# Mutational analysis of a minibinder against carbon monoxide dehydrogenase subunit G

The target is carbon monoxide dehydrogenase subunit G, or possibly one domain of it, from a bacterium of the Terrabacteria group. The site is a largely nonpolar surface formed by strands, loops and a helical segment.

Target sequence: MQLSGSHTLNATREQVWAALQDPAVLARCVPGVKDLSPDGPDRFRGSVDFQVGPVKGTYQGFLTMRNATPPESMTLDLEAKAPVGIIRATGVMQLQQQGNATVLTWTGSPQLSGMLATLGARLLPSVAQQMAGKFFSKLEVEAQRKPGGVTV

Starting binder, 65 residues with three helices: NNESISDEDGYRLFKALYILQYAKDNGIKLSEKTKKKLKKFMRKVFKKFGFSDEEIEEILKEYFS

Co-folded model of the target and the binder:
């Protein structure tokens, strides 16, 4: 299953890129993440409270950053593990400067396994789009705080 | 729908799915009494969430097959 979206962020591409490289920012942008701690090169782990449809639980979360072409594109590999199943997603993000704003496009390929697959597959596309919307709304605010903004 | 799922019901559903997964992984057969209790709870939660009756029975058939 492949999903995609596009978001216009009111911050420059350099600001958006700087925010995406900051683990503390990412932890604030992803709902339910408490902390991200290093777990290897370009890899982080943390506890995530996550809801898939009616199921609410705590997962061990992992994030891997790869294939970065600064300040233009990057790939994020996401994983959330629990006894009930595993949620995996690979997301490719591309940033394009548009005036003083950034158009961020993303494609994602989420996968569910275990008991979550039966339930989550019915809701995954809409949950993913809603989560992406929340993530990028918070990312916009965080990016606006980074150096490299423009003067009107 | 007009009802929302409490956080408590969401966590209990998580536990119910853990029980089903654990039983499958370890070859444990749940008693008919336990199955009936889990199904009743899951129907209630899924209906509150907004699944149709047909969707709910398909999900339960998968979980308890």
């Amino acid at each position: 299953m492949q999903l995609s979206g596009s978001h216009t962020l009111n911050a420059t591409r350099e600001q958006v890129w700087a925010a995406l490289q900051d683990p503390a920012v990412l932890a604030r942008c992803v709902p339910g993440v408490k902390d991200l701690s290093p777990d290897g090169p370009d890899r982080f782990r943390g506890s995530v409270d996550f809801q898939v449809g009616p199921v609410k639980g705590t997962y061990q979360g992992f994030l891997t950053m790869r294939n970065a072409t600064p300040p233009e594109s990057m790939t994020l590999d996401l994983e959330a593990k629990a006894p009930v199943g595993i949620i995996r997603a690979t997301g490719v993000m591309q940033l394009q400067q548009q005036g003083n704003a950034t158009v961020l496009t993303w494609t994602g390929s989420p996968q569910l396994s275990g008991m979550l697959a039966t339930l989550g597959a019915r809701l995954l596309p809409s949950v993913a789009q809603q989560m992406a919307g929340k993530f990028f709304s918070k990312l916009e605010v965080e990016a606006q705080r980074k150096p490299g903004g423009v003067t009107v | 729908n007009n009802e929302s799922i409490s956080d408590e019901d969401g966590y209990r559903l998580f536990k119910a799915l853990y029980i089903l997964q654990y039983a499958k992984d370890n070859g444990i057969k749940l008693s008919e009494k336990t199955k009936k209790k889990l199904k009743k709870f899951m129907r209630k939660v899924f209906k509150k969430f907004g699944f149709s009756d047909e969707e709910i029975e398909e999900i339960l058939k998968e979980y308890f097959s």

On the target, Gly53 and Pro54 lead into a strand carrying Val55, Lys56 and Tyr59. A second loop presents Pro83 and Val84, and the helical segment contributes Met115, Thr118, Leu119, Arg122 and Leu123. Below, residues belong to the binder unless assigned to the target, and each design is compared with the parent sequence, meaning the best so far. All structures and effects on binding are computed, and none has been tested experimentally.

(1) This design combines p.Phe14Tyr, p.Gln21Ile, p.Phe46Ile and p.Phe51Gln. In the parent sequence, Phe14 lies across the target's Val55 strand, Ala82 and Val84, and Gln21 meets target Met115. Phe46 bridges target Pro54 and Leu119, while Phe51 covers target Leu119, Arg122 and Leu123. Predicted target binding is greatly diminished. No reliable binding mode emerges. Added polarity at two nonpolar contacts may be responsible, but the four effects cannot be separated.

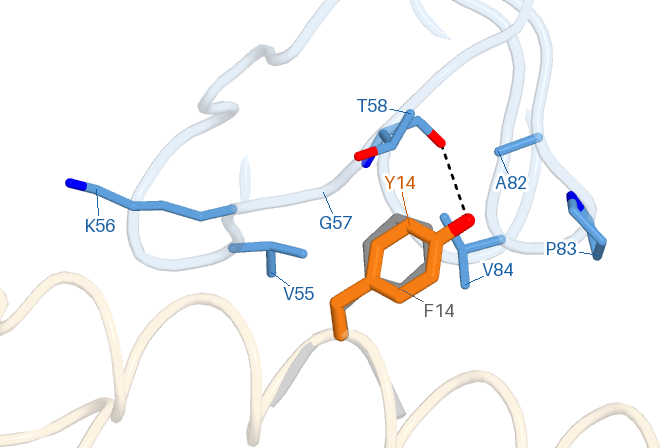
Close-up of p.Phe14Tyr, with the old side chain gray, the new one orange, and target residues including Val55, Lys56 and Val84 blue. The close-ups each come from a single predicted structure, whose polar contacts are dashed; the description keeps to bonds found in a majority of the models.

(2) The mutations are p.Gly10Leu and p.Phe46Met. Gly10 forms a backbone-to-backbone hydrogen bond with target Lys56, and Phe46 contacts target Pro54 and Leu119. The design is classified as affinity-reducing in the prediction. The binder shifts: Leu10 meets target Val127, Met46 keeps only target Leu119, and Asp7 trades its salt bridge with target Lys56 for one with target Lys134. Glycine probably lets the first helix approach the target strand more closely than leucine allows.

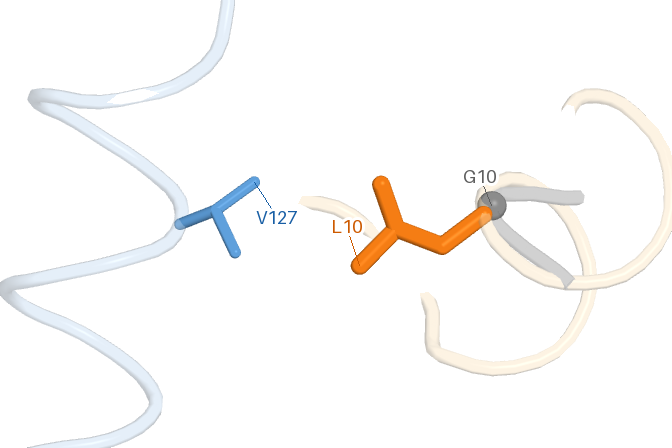
Mutation p.Gly10Leu near target Val127, with the old binder superimposed on the new pose.

(3) The first helix receives p.Leu13Met and p.Leu17Met. Leu13 rests against target Pro54 and Val55, and Leu17 against target Val55, Val84 and Met115. In this variant, modeled recognition of the target is better, and it becomes the parent sequence. Met13 retains only target Val55, whereas Met17 keeps the old partners and adds target Leu119. Glu55 also replaces Glu58 in a salt bridge with target Arg122. The longer reach of methionine at position 17 may explain the gain, although neither mutation is tested alone.

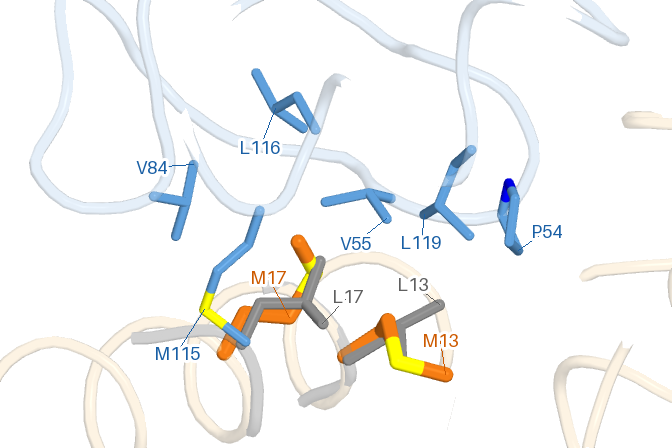
Mutations p.Leu17Met and p.Leu13Met with target Pro54, Val55, Val84, Met115 and Leu119.

(4) This design pairs p.Phe46Tyr with p.Tyr63Ile. Phe46, in the second helix, touches target Pro54 and Leu119. Tyr63, in the third, lies on target Met115 and Thr118 and hydrogen-bonds to the backbone of the former. Computed target binding is sharply diminished. The binder cannot be placed with confidence, so the cause is uncertain. A hydroxyl in nonpolar surroundings at position 46, or a β-branched residue at position 63, could disturb packing.

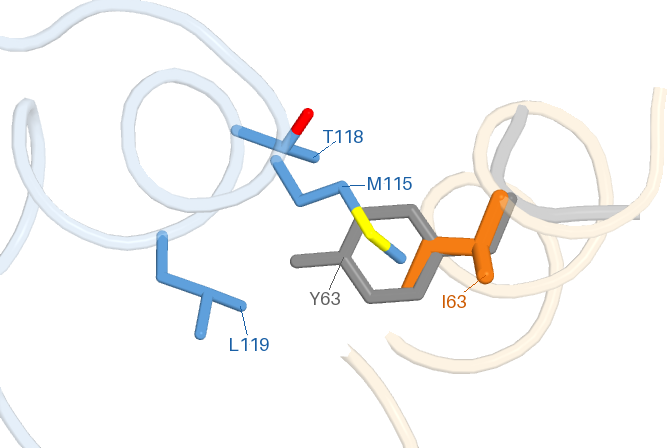
Mutation p.Tyr63Ile with target Met115, Thr118 and Leu119, the variant superimposed on the earlier design's pose.

(5) Here the mutations are p.Tyr18Ser and p.Phe49Tyr. Tyr18 leans on target Pro83, and Phe49 spans target Gly53, Pro54 and Leu123. The predicted classification is affinity-enhancing, and both mutations are carried forward. Tyr49 keeps the same partners, while Ser18 only grazes target Pro83 and Val84. Nearby, Gln21 gains packing and a hydrogen bond to the backbone of target Met115. A smaller residue at position 18 may let the first helix settle more favorably, though the added hydroxyl at position 49 could also contribute.

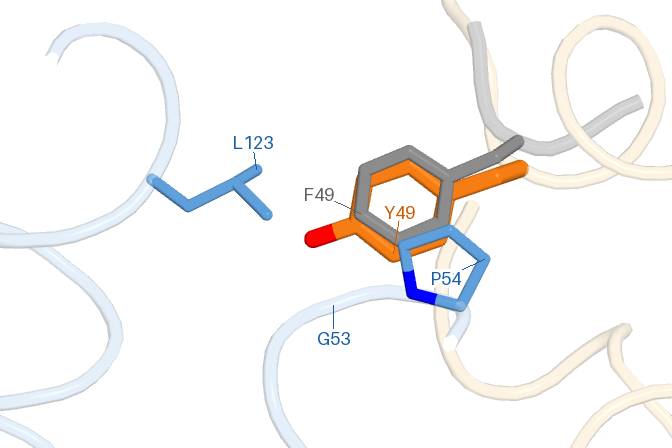
Mutation p.Phe49Tyr with target Gly53, Pro54 and Leu123.

(6) Two tyrosines change through p.Tyr11Gln and p.Tyr63Phe. Tyr11 covers target Lys56 and Gly57, and Tyr63 contacts target Met115 and Thr118. Recognition of the target is predicted to remain about intact, and the parent sequence is retained. Gln11 scarcely reaches target Lys56. Phe63 loses the hydrogen bond to target Met115 but keeps the packing and adds target Leu119. Neither the ring at position 11 nor the hydroxyl at position 63 appears essential.

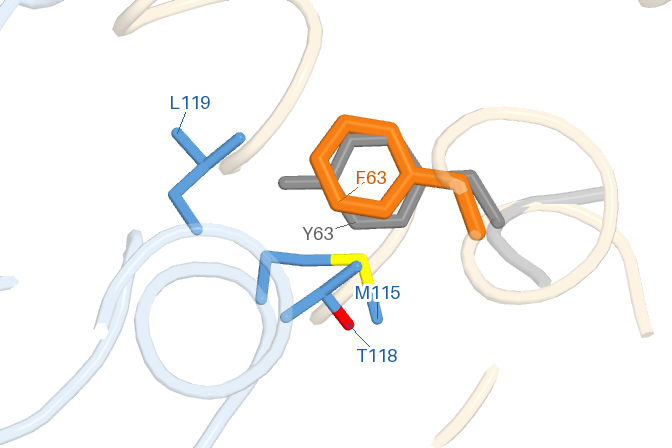
Mutation p.Tyr63Phe with target Met115, Thr118 and Leu119.

(7) The second helix receives p.Val45Trp and p.Tyr49Val. Val45 brushes target Pro54, whereas Tyr49 sits against target Gly53, Pro54 and Leu123. Modeled target binding is greatly diminished. No dependable arrangement of the complex results. Valine may be too short to span the surface that the ring covered, and tryptophan may crowd the target loop.

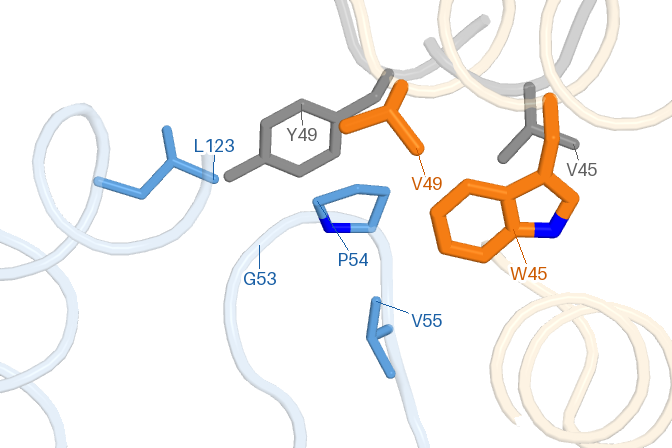
Mutations p.Tyr49Val and p.Val45Trp with target Gly53, Pro54, Val55 and Leu123.

(8) This design carries p.Ile5Leu, p.Met17Tyr, p.Val45Tyr and p.Glu55Ala. Ile5 contacts target Pro54, and Met17 sits among target Val55, Val84, Met115, Leu116 and Leu119. Val45 and Glu55 have marginal contact with target Pro54 and Arg122, respectively. The mutant is computed to be strongly affinity-reducing. Its placement on the target is unresolved. A rigid, hydroxyl-bearing ring in the nonpolar space around position 17 is a plausible cause, but is not isolated.

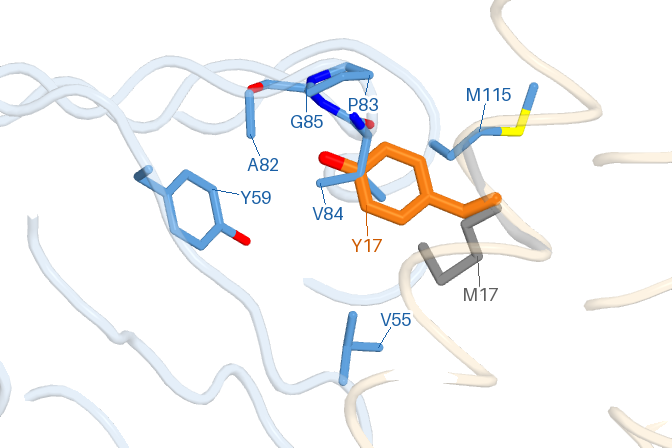
Mutation p.Met17Tyr with target Val55, Tyr59, Val84 and Met115, the variant superimposed on the earlier design's pose.

(9) The mutations p.Tyr11Asp and p.Tyr49Thr replace one ring on target Lys56 and Gly57 and another on target Gly53, Pro54 and Leu123. In this variant, predicted recognition is far poorer. Asp11 hardly touches target Lys56 and forms no salt bridge with it, and Thr49 keeps only target Pro54. Since design 6 tolerates loss of the ring at position 11, position 49 is the likelier cause, although the new negative charge may matter.

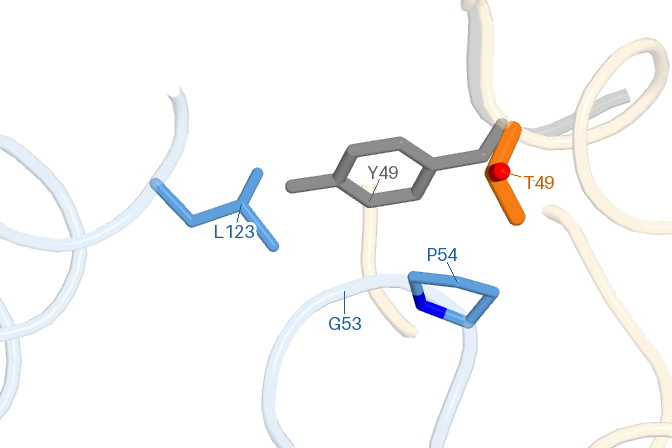
Mutation p.Tyr49Thr with target Gly53, Pro54 and Leu123.

(10) This design joins p.Met17Leu to p.Tyr63Ala. Met17 contacts target Val55, Val84, Met115, Leu116 and Leu119, and Tyr63 lies on target Met115 and Thr118. Expected target binding is roughly preserved, and the parent sequence stands. Leu17 no longer reaches target Leu116 or Leu119, and Ala63 makes only glancing contact. The ring at position 63 seems dispensable and leucine acceptable in this setting, unless opposing effects cancel.

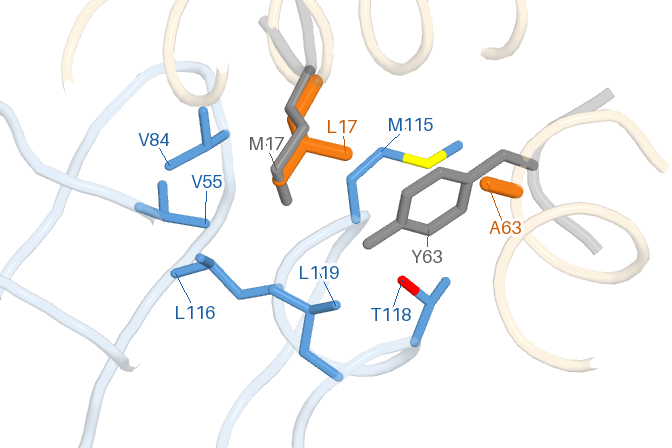
Mutations p.Met17Leu and p.Tyr63Ala with target Val55, Val84, Met115, Thr118 and Leu119.

(11) The mutations are p.Tyr11Glu and p.Tyr49Asn. As before, Tyr11 covers target Lys56 and Gly57, and Tyr49 covers target Gly53, Pro54 and Leu123. The modeled classification is strongly affinity-reducing. Glu11 only skims target Lys56, and Asn49 loses target Gly53 and Leu123. The resemblance to design 9 suggests that a short polar residue cannot replace the ring at position 49, though an acidic position 11 again accompanies it.

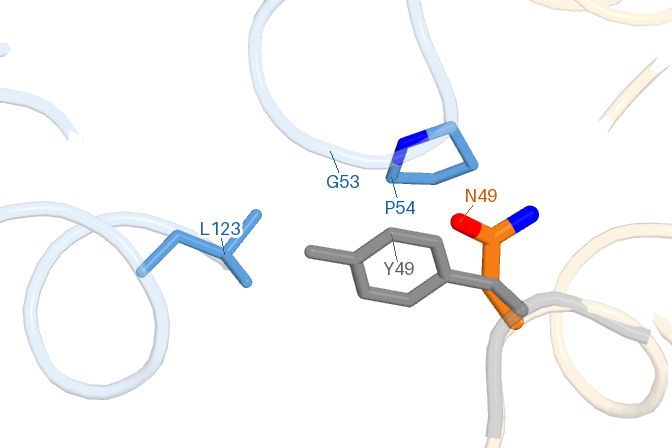
Mutation p.Tyr49Asn with target Gly53, Pro54 and Leu123.

(12) This design combines p.Asp7Gly and p.Ile59Val. Asp7 forms a salt bridge with target Lys56, and Ile59, in the third helix, fits against target Thr118, Leu119 and Arg122. Computed recognition of the target is much poorer. No well-defined complex is obtained. Removing the charge pair, loosening the first helix with glycine and shortening a nonpolar contact could each contribute.

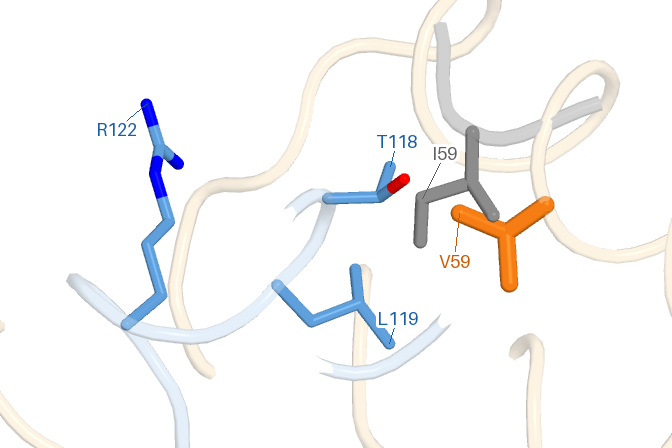
Mutation p.Ile59Val with target Thr118, Leu119 and Arg122.

(13) Here p.Met17Phe accompanies p.Phe51Leu. Met17 occupies the space bounded by target Val55, Val84, Met115, Leu116 and Leu119, while Phe51 reaches from a loop to the target helix around Arg122 and Leu123. Predicted target binding is greatly diminished. Phe17 keeps most of the methionine's partners, but Leu51 has no persistent contact, and Ile59 loses target Thr118 and Leu119. The ring at position 51 may therefore support neighboring packing, although extra bulk at position 17 could also displace it.

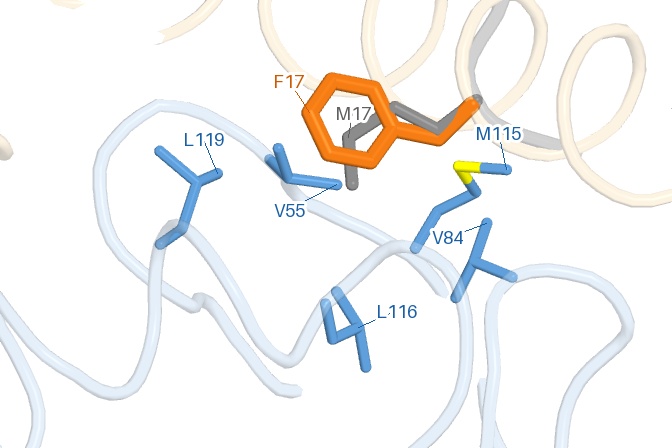
Mutation p.Met17Phe with target Val55, Val84, Met115, Leu116 and Leu119.

(14) The mutations are p.Ser18Tyr and p.Glu62Ile. Ser18 lightly touches target Pro83 and Val84, and Glu62 both contacts and hydrogen-bonds to target Thr118. The design is predicted to be affinity-reducing. Tyr18 regains target Pro83, and Ile62 keeps the contact without the hydrogen bond. Met17 loses target Leu119, and Gln21 loses the bond to target Met115 acquired in design 5. This is consistent with a large residue at position 18 hindering the first helix, but does not exclude an effect of position 62.

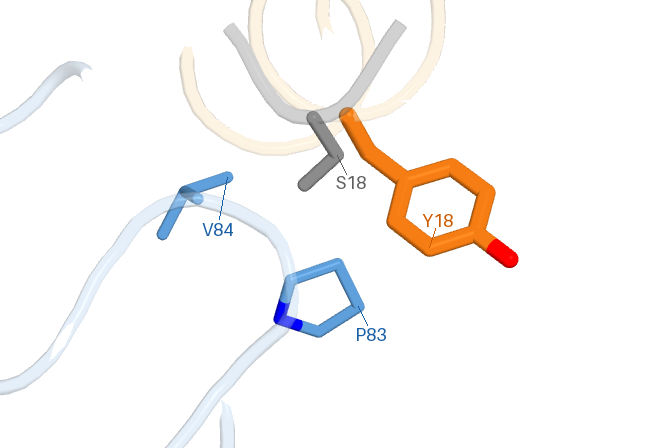
Mutation p.Ser18Tyr with target Pro83 and Val84.

(15) The first helix receives p.Asp7Met, p.Met13Phe, p.Phe14Trp and p.Met17Val. Asp7 pairs with target Lys56, and Met13 touches target Val55. Phe14 lies between the target's Val55 strand and Val84 loop, and Met17 links both to the target's helical segment. In this variant, expected recognition is far poorer. The model offers no trustworthy pose. Larger rings may crowd the strand while the other mutations remove a salt bridge and shorten a central side chain.

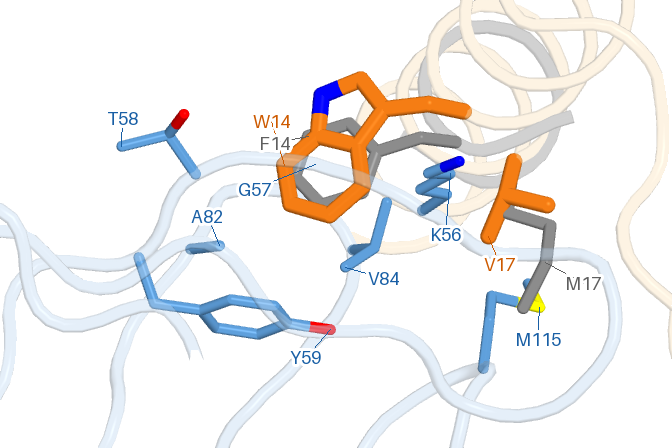
Mutations p.Phe14Trp and p.Met17Val with target Lys56, Tyr59, Ala82, Val84 and Met115.

(16) This design carries p.Glu3Lys, p.Ser4Gly, p.Glu62Lys and p.Tyr63Ala. Glu3 and Ser4 have no lasting target contact, while Glu62 and Tyr63 hydrogen-bond to target Thr118 and Met115, respectively. Modeled target binding is enhanced, and all four mutations enter the parent sequence. Lys3 and Gly4 remain unengaged, Lys62 rests on target Thr118, and Ala63 contributes little contact. Ser18 gains a hydrogen bond to the backbone of target Val84, Phe51 reaches target Pro54, and Glu55 pairs with target Arg122, while Met17 loses target Val55, Val84 and Leu116. The benefit may come from this resettling, but cannot be assigned to one mutation.

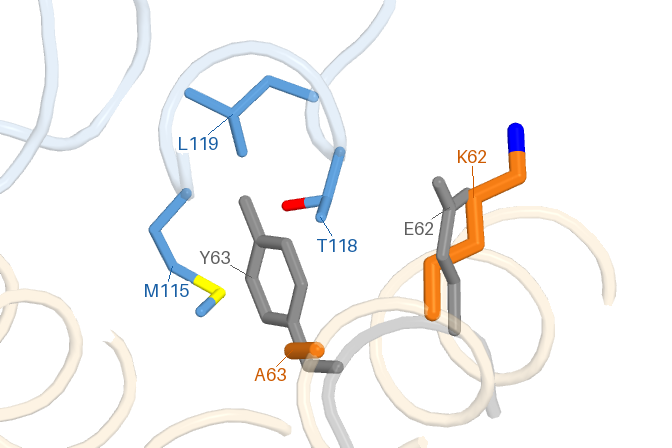
Mutations p.Tyr63Ala and p.Glu62Lys with target Met115, Thr118 and Leu119.

(17) The mutations are p.Lys24Phe and p.Ile59Ser. Lys24 just brushes target Met115, and Ile59 sits on target Thr118 and Leu119. The computed classification is strongly affinity-reducing. Phe24 finds no stable partner, Ser59 scarcely reaches the target, and Ser18 loses its bond to target Val84. Together with design 12, this suggests that position 59 needs the nonpolar bulk of isoleucine, although both designs include another mutation.

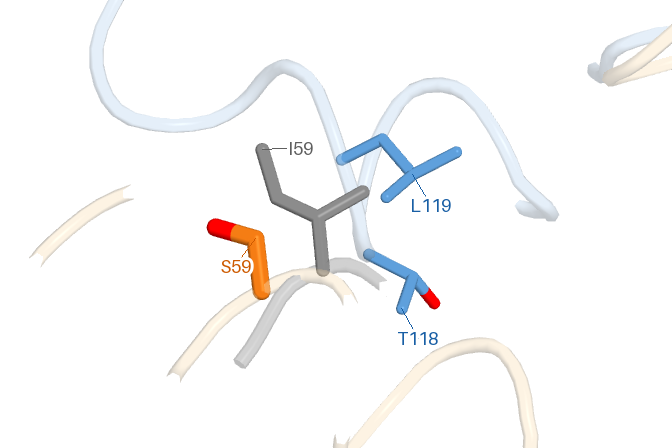
Mutation p.Ile59Ser with target Thr118 and Leu119.

(18) This design pairs p.Met17Leu with p.Ser18Ala. Met17 now contacts target Met115 and Leu119, while Ser18 touches target Pro83 and hydrogen-bonds to the backbone of target Val84. Predicted recognition of the target is much poorer. Leu17 contacts target Val55, Val84 and Met115 but misses target Leu119, and Ala18 only grazes the target loop. Because design 10 tolerates leucine, loss of the serine hydroxyl is the likelier cause, though the parent sequence has since changed.

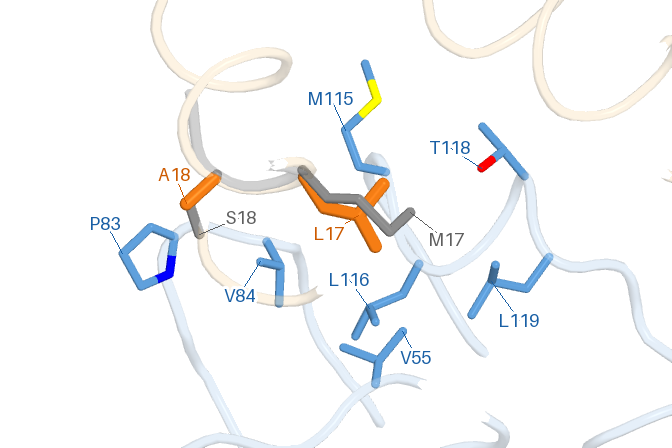
Mutations p.Met17Leu and p.Ser18Ala with target Val55, Pro83, Val84, Met115 and Leu119.

Design 16 is the best overall and is predicted to bind far better than the starting binder. It carries p.Glu3Lys, p.Ser4Gly, p.Leu13Met, p.Leu17Met, p.Tyr18Ser, p.Phe49Tyr, p.Glu62Lys and p.Tyr63Ala.

Final sequence: NNKGISDEDGYRMFKAMSILQYAKDNGIKLSEKTKKKLKKFMRKVFKKYGFSDEEIEEILKKAFS

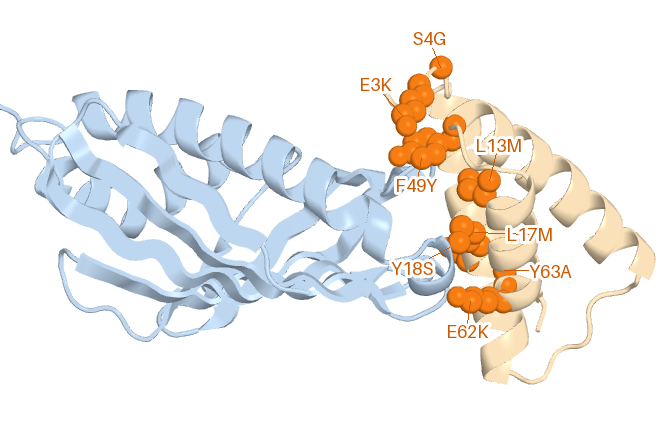
The whole final complex, with the target pale blue, the binder pale orange, and side chains that differ from the start as orange spheres.

Because every design changes several residues, preferences at single positions are inferences. Along the target's Val55 strand, the predictions favor Gly10 for close backbone approach, Asp7 opposite target Lys56, and Phe14 reaching toward target Val84. They favor a flexible aliphatic residue such as Met17 against target Met115 and Leu119, with a small Ser18 and a polar Gln21 bonding to the target backbone. Aromatic rings at positions 46, 49 and 51 cover the surface from target Pro54 to target Leu119 and Leu123. Ile59 supplies nonpolar bulk at target Thr118 and Leu119, and an acidic residue pairs with target Arg122. Positions 11 and 63 can do without a ring. The predictions disfavor designs with added bulk at positions 10, 14 or 18, rings at 17 or 45, replacement of Phe46, shorter residues at 49, 51 or 59, or loss of the Asp7 charge or the Ser18 hydroxyl.